The target is a bacterial creatinine amidohydrolase.

Target sequence: MLSWENTFEEIRAAKPEIAILPIGAIEQHSYHLPIGTDFLSVTHLARKVAEELDAFLLPTLPYSNSQEHQDFAGTIWIKPATLAQVIKDIVHALKHHGIRKIVCMNGHGGNWIIKPTVREINLSDPEVMVIWSGPGRSMAEGAGRPEELHSGDGETSRGLYLYPHLVKEKRIDHIPEEGREFLDYVGIGGTCPDGVWGKPSQATAEKGKERFEAAIKANVEYIRETFARLDAIEKSRKK

Starting binder: MREEVKRKISFGFMDLQNPKNKKLLQDFLDNEATDEDIEEMMRYSKGQYLDYAFVYKDPYMAMIYLDVYIVLATELARRRQ

Predicted structure:
């Protein structure tokens, strides 16, 4: 795999086919997880996926759409339109160098703008194939658990495996009575006074390891299959 | 069947408006699915529905997962009568 640690000559010689743009966040994760949780987690995932794909790994975008966490110290956010423009500019640079296959690997659920941005890029420029991926591509990850949104079992288990020295011992379990819709009205601070929507008390490093390994495998498979389908569609349309 | 169904659900490819997917899911439920399979798939599909509906703001993907959830919940309810 290639990355920011390589020279331009090494990248030119390798002619990478796929680039991975990981997108993190800087936002509160309750008392026990660092504000860089999404940044750290997606960086680890993207590196492992890039190794398997022999891809060009880009630096993780640290700032993204974290305003729903604004009530908590340390949260830094940019506007959705700003994130969309950063993605467009990076894709433009990659295209300029002949890299047509790009993965936006999202590490933060609040980055809703990524999907419409990917659509706009692809439909505006048939020479690129931008897809999005990230955690949650495997049932083995515990992803999509209906009761969990933030700083729960999933994120805490992953942290205990990937960066245990940054995980504190305090655990607050909290499931609000309100639904996820209230994120639009009051942010997470309005319904989750300790910044938790989930049950971090259930977390273990062993679950973190198993789930992270499943996430690597699922993302590699999803990315390979999706680009293969896109290649077939492109070939069919040129006939 | 079990791994193909799990993969299609996981990737968001189990669109039940496609007759091939509808048949694949029904054949899995009729011939191979355990209650534990159904429960795992239901939890996942409900979580994905909620994320796509209220976090990602993608009603198309939300409906894909809602349709899968309803079929699974209906089958599990039938088994437990």
């Amino acid at each position: 795999m290639l990355s920011w640690e390589n020279t331009f000559e090494e990248i030119r010689a390798a002619k990478p086919e796929i680039a991975i743009l990981p997108i993190g966040a800087i936002e509160q994760h309750s008392y026990h997880l660092p504000i860089g949780t999404d940044f750290l987690s997606v960086t680890h995932l993207a590196r492992k996926v890039a190794e398997e794909l022999d891809a060009f790994l880009l630096p993780t975008l640290p700032y993204s759409n974290s305003q729903e966490h604004q009530d908590f110290a340390g949260t830094i956010w940019i506007k959705p339109a700003t994130l969309a423009q950063v993605i467009k500019d990076i894709v433009h640079a990659l295209k300029h160098h002949g890299i047509r296959k790009i993965v936006c690997m999202n590490g933060h659920g609040g980055n809703w703008i990524i999907k419409p941005t990917v659509r706009e890029i692809n439909l505006s420029d048939p020479e690129v194939m931008v897809i999005w991926s990230g955690p949650g591509r495997s049932m083995a990850e515990g992803a999509g658990r209906p009761e969990e949104l933030h700083s729960g079992d999933g994120e805490t288990s992953r942290g205990l495996y990937l960066y245990p020295h940054l995980v504190k011992e305090k655990r607050i379990d909290h499931i609000p009575e309100e639904g996820r819709e209230f994120l639009d009205y009051v942010g997470i601070g309005g319904t989750c006074p300790d910044g938790v929507w989930g049950k971090p008390s259930q977390a273990t490093a062993e679950k973190g390891k198993e789930r992270f390994e499943a996430a690597i495998k699922a993302n590699v498979e999803y990315i390979r299959e999706t680009f293969a389908r896109l290649d077939a569609i492109e070939k069919s349309r040129k006939k | 069947m079990r791994e193909e169904v799990k993969r299609k659900i996981s990737f968001g490819f189990m669109d039940l408006q496609n007759p091939k997917n509808k048949k694949l899911l029904q054949d899995f439920l009729d011939n191979e699915a355990t209650d534990e399979d159904i429960e795992e798939m239901m939890r996942y599909s409900k979580g994905q529905y909620l994320d796509y509906a209220f976090v990602y703001k993608d009603p198309y993907m939300a409906m894909i997962y809602l349709d899968v959830y309803i079929v699974l919940a209906t089958e599990l309810a039938r088994r437990r009568q």

All structures here are computed models of target and binder, and all binding outcomes are predictions drawn from them, not measurements.

## Round 1: Glu40Tyr + Tyr44Ser + Lys57His

Binder residues Glu40 and Tyr44, in helix 3, rest against target Met139, and Tyr44 hydrogen-bonds to the target's Gly136 backbone. Binder loop residue Lys57 forms a salt bridge with target Asp184. With these swaps installed, the binder is predicted to be far inferior to the start. The model cannot place it reliably. Losing the tyrosine's bond or the salt bridge could be responsible, but the swaps cannot be judged separately.

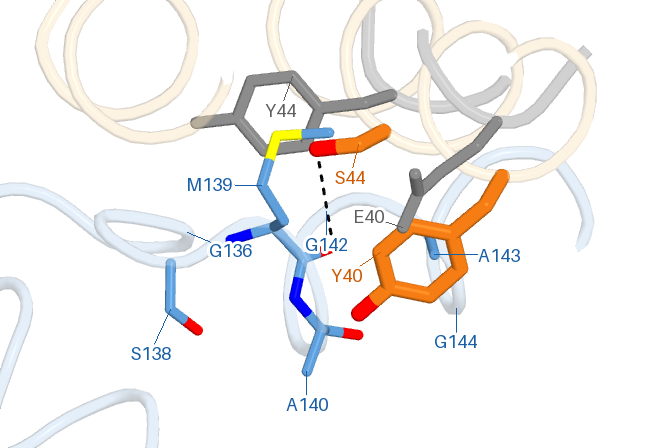
Tyr44Ser and Glu40Tyr near target Gly136 and Met139, with old side chains gray, new ones orange and target residues blue. In every panel, a dashed line is a polar contact in that particular model; the description keeps to bonds found in a majority of the models.

## Round 2: Lys46Tyr

Lys46, in binder helix 3, lies against target Pro146. Set against the running best, the variant is indistinguishable in predicted binding. Tyrosine meets the same proline, suggesting that either a ring or lysine's hydrocarbon stem can cover it. Lys46 stays.

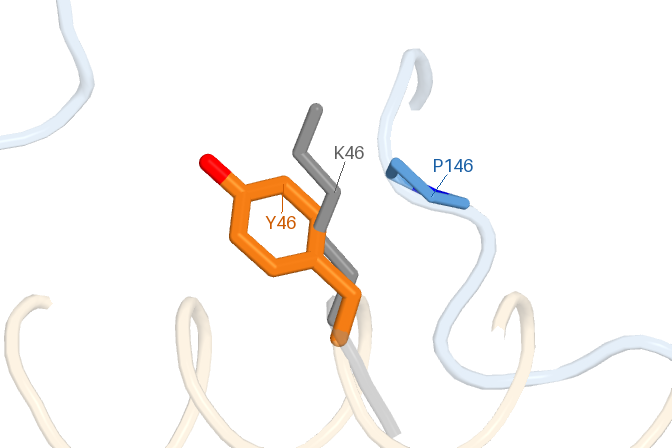
Lys46Tyr beside target Pro146.

## Round 3: Val55Met + Met63Arg + Thr74Glu

Val55, in binder helix 3, touches target Gly109, while Met63 and Thr74 in helix 4 make no lasting target contact. Following these swaps, the binder is expected to bind more tightly, and all three carry forward.

Met55 keeps Gly109 and reaches target Leu149 and Leu183, while Arg63 and Glu74 stay off the interface. Binder Lys8 no longer sits near the like-charged target Arg229, and binder Asp51 loses its salt bridge to target Arg180. Added hydrophobic contact is a plausible cause, though this round cannot assign credit.

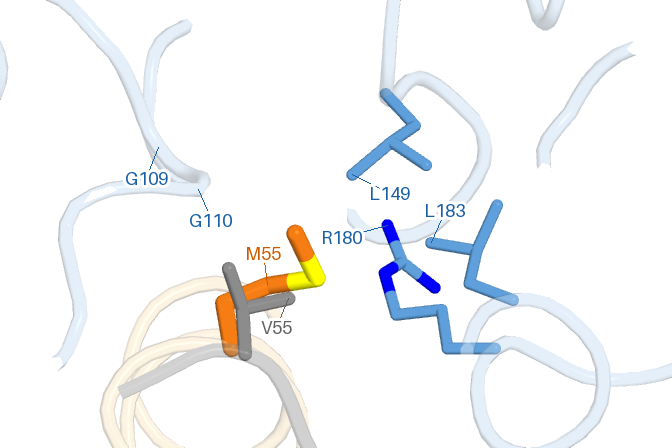
Val55Met among target Gly109, Leu149 and Leu183.

## Round 4: Asp51Glu

Asp51, in binder helix 3, now has no consistent partner on the target. With glutamate installed, the binder is predicted to be far inferior. No dependable bound arrangement emerges, and the contacts do not explain why one extra methylene costs so much. Asp51 stays.

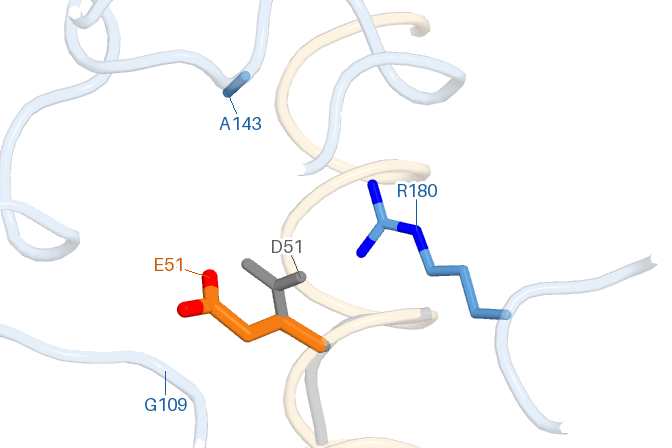
Asp51Glu with target Gly109, Ala143 and Arg180.

## Round 5: Tyr56Gly

Tyr56, in binder helix 3, sits against target Gly109 and Trp132. Compared with the running best, the variant's computed binding is much weaker. Glycine only grazes target Trp112, and binder Lys6 loses target Met139. Removing the ring probably leaves a gap, and glycine may also loosen the helix. Tyr56 stays.

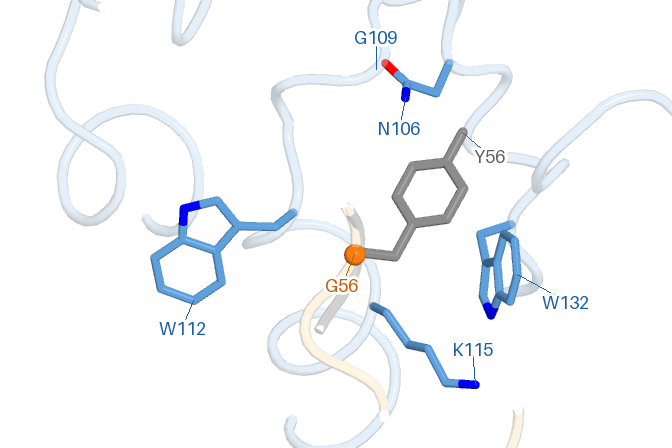
Tyr56Gly near target Gly109, Trp112 and Trp132.

## Round 6: Arg7His + Gly47Ala + Lys57Leu

Arg7, in binder helix 1, forms salt bridges with target Glu221 and Glu225. Binder Gly47, in helix 3, brushes target Arg145 and Pro146, and Lys57 pairs with target Asp184. Following these swaps, the binder is expected to bind far less tightly. Its placement becomes uncertain. Lost charge pairs or crowding at position 47 could each contribute, and none of the swaps is kept.

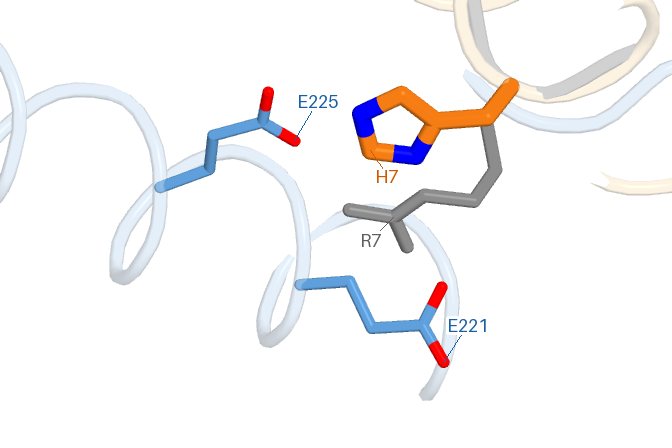
Arg7His near target Glu221 and Glu225, with the variant laid onto the earlier design's pose.

## Round 7: Arg43Ser

Arg43, in binder helix 3, lightly contacts target Gly144 and Pro146. With serine installed, the binder is modeled as inferior. Ser43 hydrogen-bonds to the Gly144 backbone and binder Tyr44 gains target Ala143, so the contacts do not account for the decline. Arginine's reach or stronger helix preference may matter, and it stays.

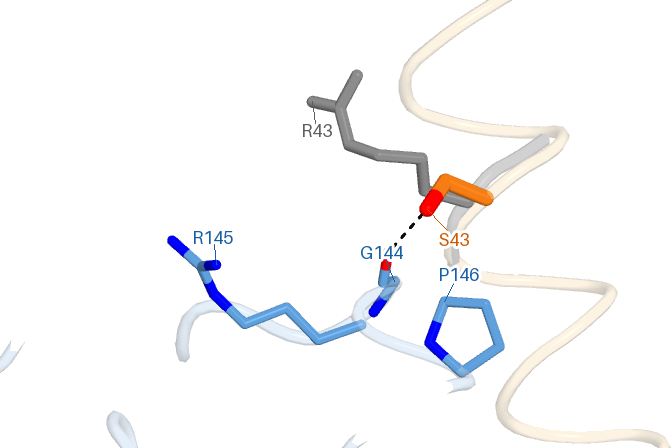
Arg43Ser beside target Gly144, Arg145 and Pro146.

## Round 8: Met55Trp

Binder Met55 nestles against target Gly109, Leu149 and Leu183. Against the running best, the variant's predicted binding is weaker. Tryptophan keeps those partners and adds target Glu68 and Gly110, and binder Asp51 regains target Arg180. Despite the extra contacts, the rigid ring may fit less comfortably than a flexible chain. Met55 stays.

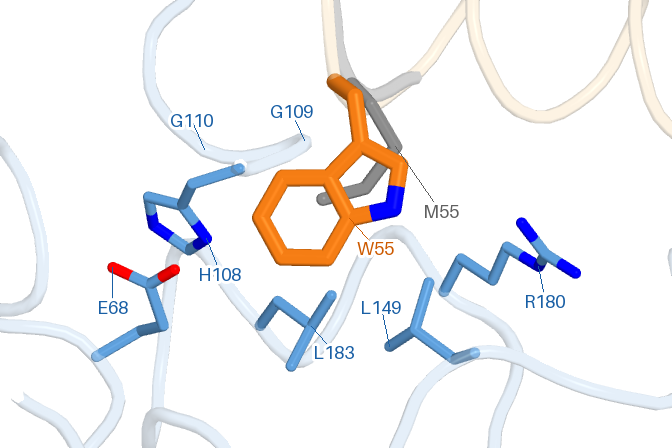
Met55Trp among target Glu68, Gly109, Gly110, Leu149 and Leu183.

## Round 9: Phe11Met

Phe11, in binder helix 1, leans on target Glu221 and Tyr222. Following the swap, the binder is expected to bind less tightly. Methionine touches the same pair, so the difference may lie in how well a flat aromatic ring fits against Tyr222. Phe11 stays.

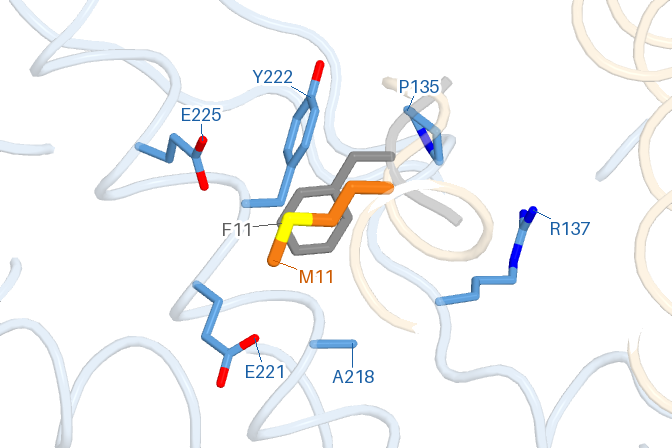
Phe11Met beside target Glu221 and Tyr222.

## Round 10: Tyr52Glu

Tyr52, in binder helix 3, lies along target Lys115. With glutamate installed, the binder is predicted to be superior. Glu52 forms a salt bridge with Lys115, and binder Tyr56 now rests against that lysine too. The pair likely suits both its charged tip and its nonpolar stem. Glu52 joins the running best.

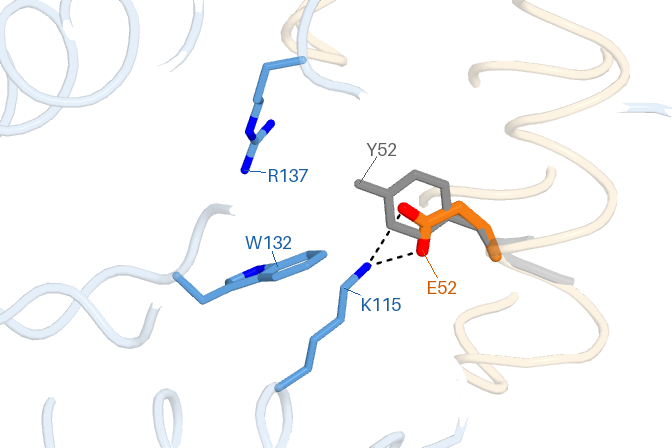
Tyr52Glu with target Lys115, Trp132 and Arg137.

## Round 11: Gln48Met

Gln48, in binder helix 3, just reaches target Gly136. Set against the running best, the variant has stronger computed binding, and it carries forward.

Met48 only skims target Pro135, Gly136 and Gly144. Elsewhere, binder Ser10 and Phe11 gain backbone hydrogen bonds with target Arg137, while binder Glu40 leaves target Met139. The benefit may be indirect, with a nonpolar side chain helping helix 1 settle against this target loop.

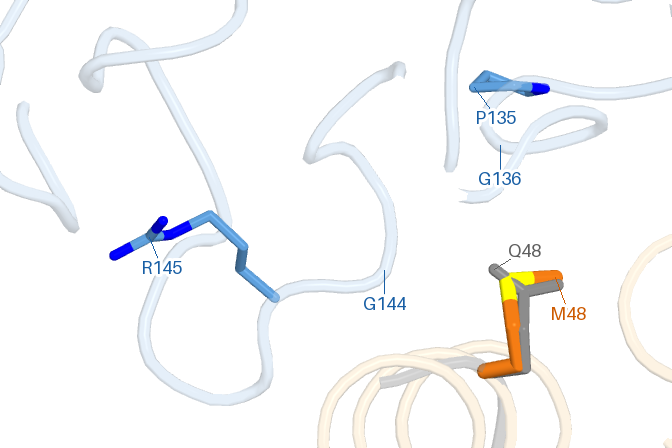
Gln48Met near target Pro135, Gly136 and Gly144.

## Round 12: Gly47His

In the running best, binder Gly47 makes a backbone-to-backbone hydrogen bond with target Gly144. Following the swap, the binder is expected to bind far less tightly. Histidine loses that bond and only brushes target Gly144, Pro146 and Glu148. Binder Ser10 also loses a bond to target Arg137, though Glu40 regains target Met139. A side chain here probably holds the backbones apart, so Gly47 stays.

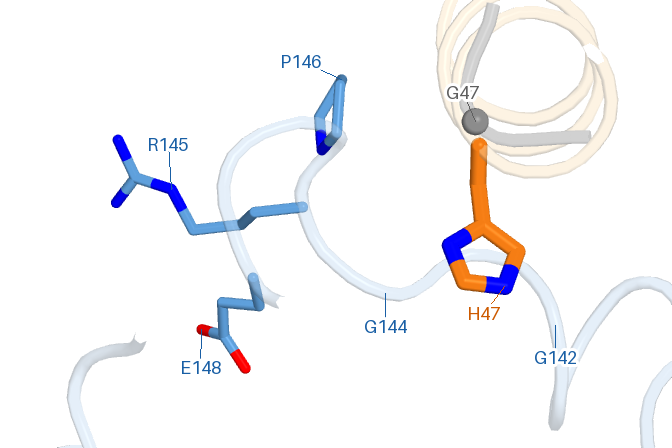
Gly47His beside target Gly144, Pro146 and Glu148.

## Round 13: Met55Val

Binder Met55 spans target Gly109, Leu149 and Leu183. With the original valine restored, the binder is predicted to be far inferior. Valine reaches only Gly109, and binder Phe54 loses target Glu181, although Asp51 again pairs with target Arg180. This isolates one swap from round 3 and supports methionine's contribution there. Valine seems too short and tryptophan too bulky, so Met55 stays.

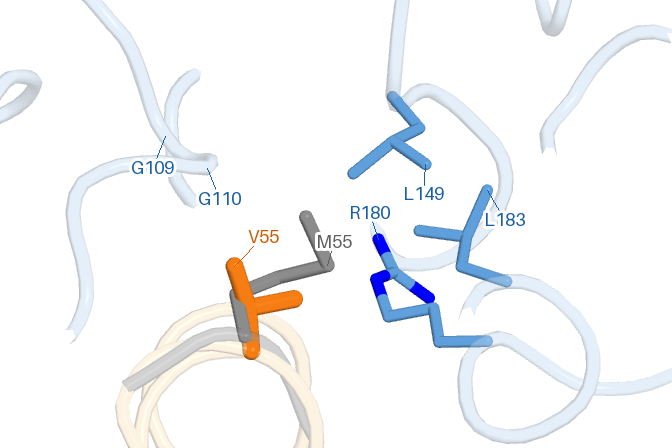
Met55Val among target Gly109, Leu149 and Leu183.

## Round 14: Ser10Thr

Ser10, in binder helix 1, hydrogen-bonds with target Arg137, including its backbone. Compared with the running best, the variant's modeled binding is weaker. Threonine touches Arg137 without those bonds. Binder Phe11 stops packing against Arg137 and Gly47 loses its bond to target Gly144, while Glu40 returns to target Met139. The added methyl may disturb a close fit. Ser10 stays.

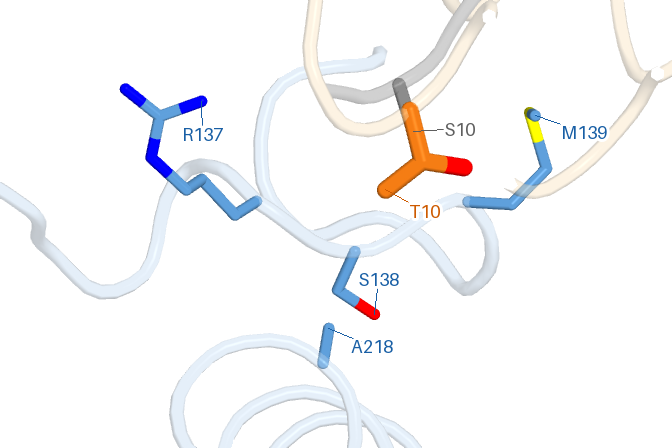
Ser10Thr beside target Arg137, Ser138 and Met139.

## Round 15: Lys6Glu

Lys6, in binder helix 1, rests on target Met139. Following the swap, the binder is expected to bind less tightly. Glutamate hardly reaches Met139, and binder Ser10 and Phe11 lose their hydrogen bonds with target Arg137. Lysine's longer stem probably helps seat this helix, and it stays.

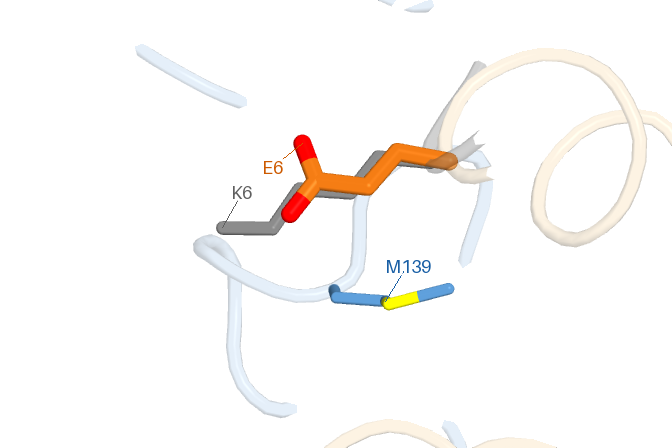
Lys6Glu beside target Met139.

## What the predictions favor

The best design comes from round 11 and carries Gln48Met + Tyr52Glu + Val55Met + Met63Arg + Thr74Glu. It is predicted to bind far better than the start, with a confidently modeled interface.

Final binder: MREEVKRKISFGFMDLQNPKNKKLLQDFLDNEATDEDIEEMMRYSKGMYLDEAFMYKDPYMARIYLDVYIVLAEELARRRQ

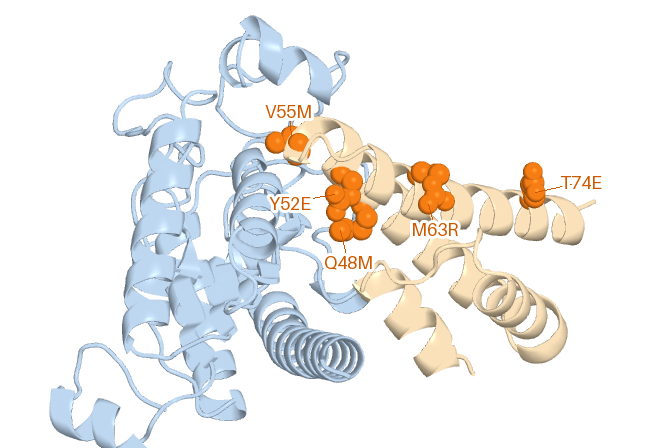
The final complex, with the target pale blue, the binder pale orange and side chains that differ from the start as orange spheres.

Binder helices 1 and 3 carry most of the interface. In helix 1, the predictions favor lysine's long stem at position 6 against target Met139, a small hydrogen-bonding serine at 10 beside target Arg137, and an aromatic ring at 11 against target Tyr222.

In helix 3, they favor glycine at 47 against the target's Gly144 backbone, methionine at 48, an acid at 52 for target Lys115, flexible methionine at 55 reaching target Leu149 and Leu183, and tyrosine at 56 against target Trp132. Arg43, which pairs with target Glu147 in the final model, and Asp51 are worth retaining, while position 46 accepts lysine or tyrosine. Binder Arg7, Tyr44 and Lys57 make polar links to target Glu225, Gly136 and Asp184 respectively, but are only tested in combined swaps.

The predictions argue against adding bulk at binder positions 10, 47, 51 and 55, shortening 55, or removing the rings at 11 and 56. They also argue against judging a swap by added contacts alone, since tryptophan at 55 touches more of the target than methionine and still fares worse.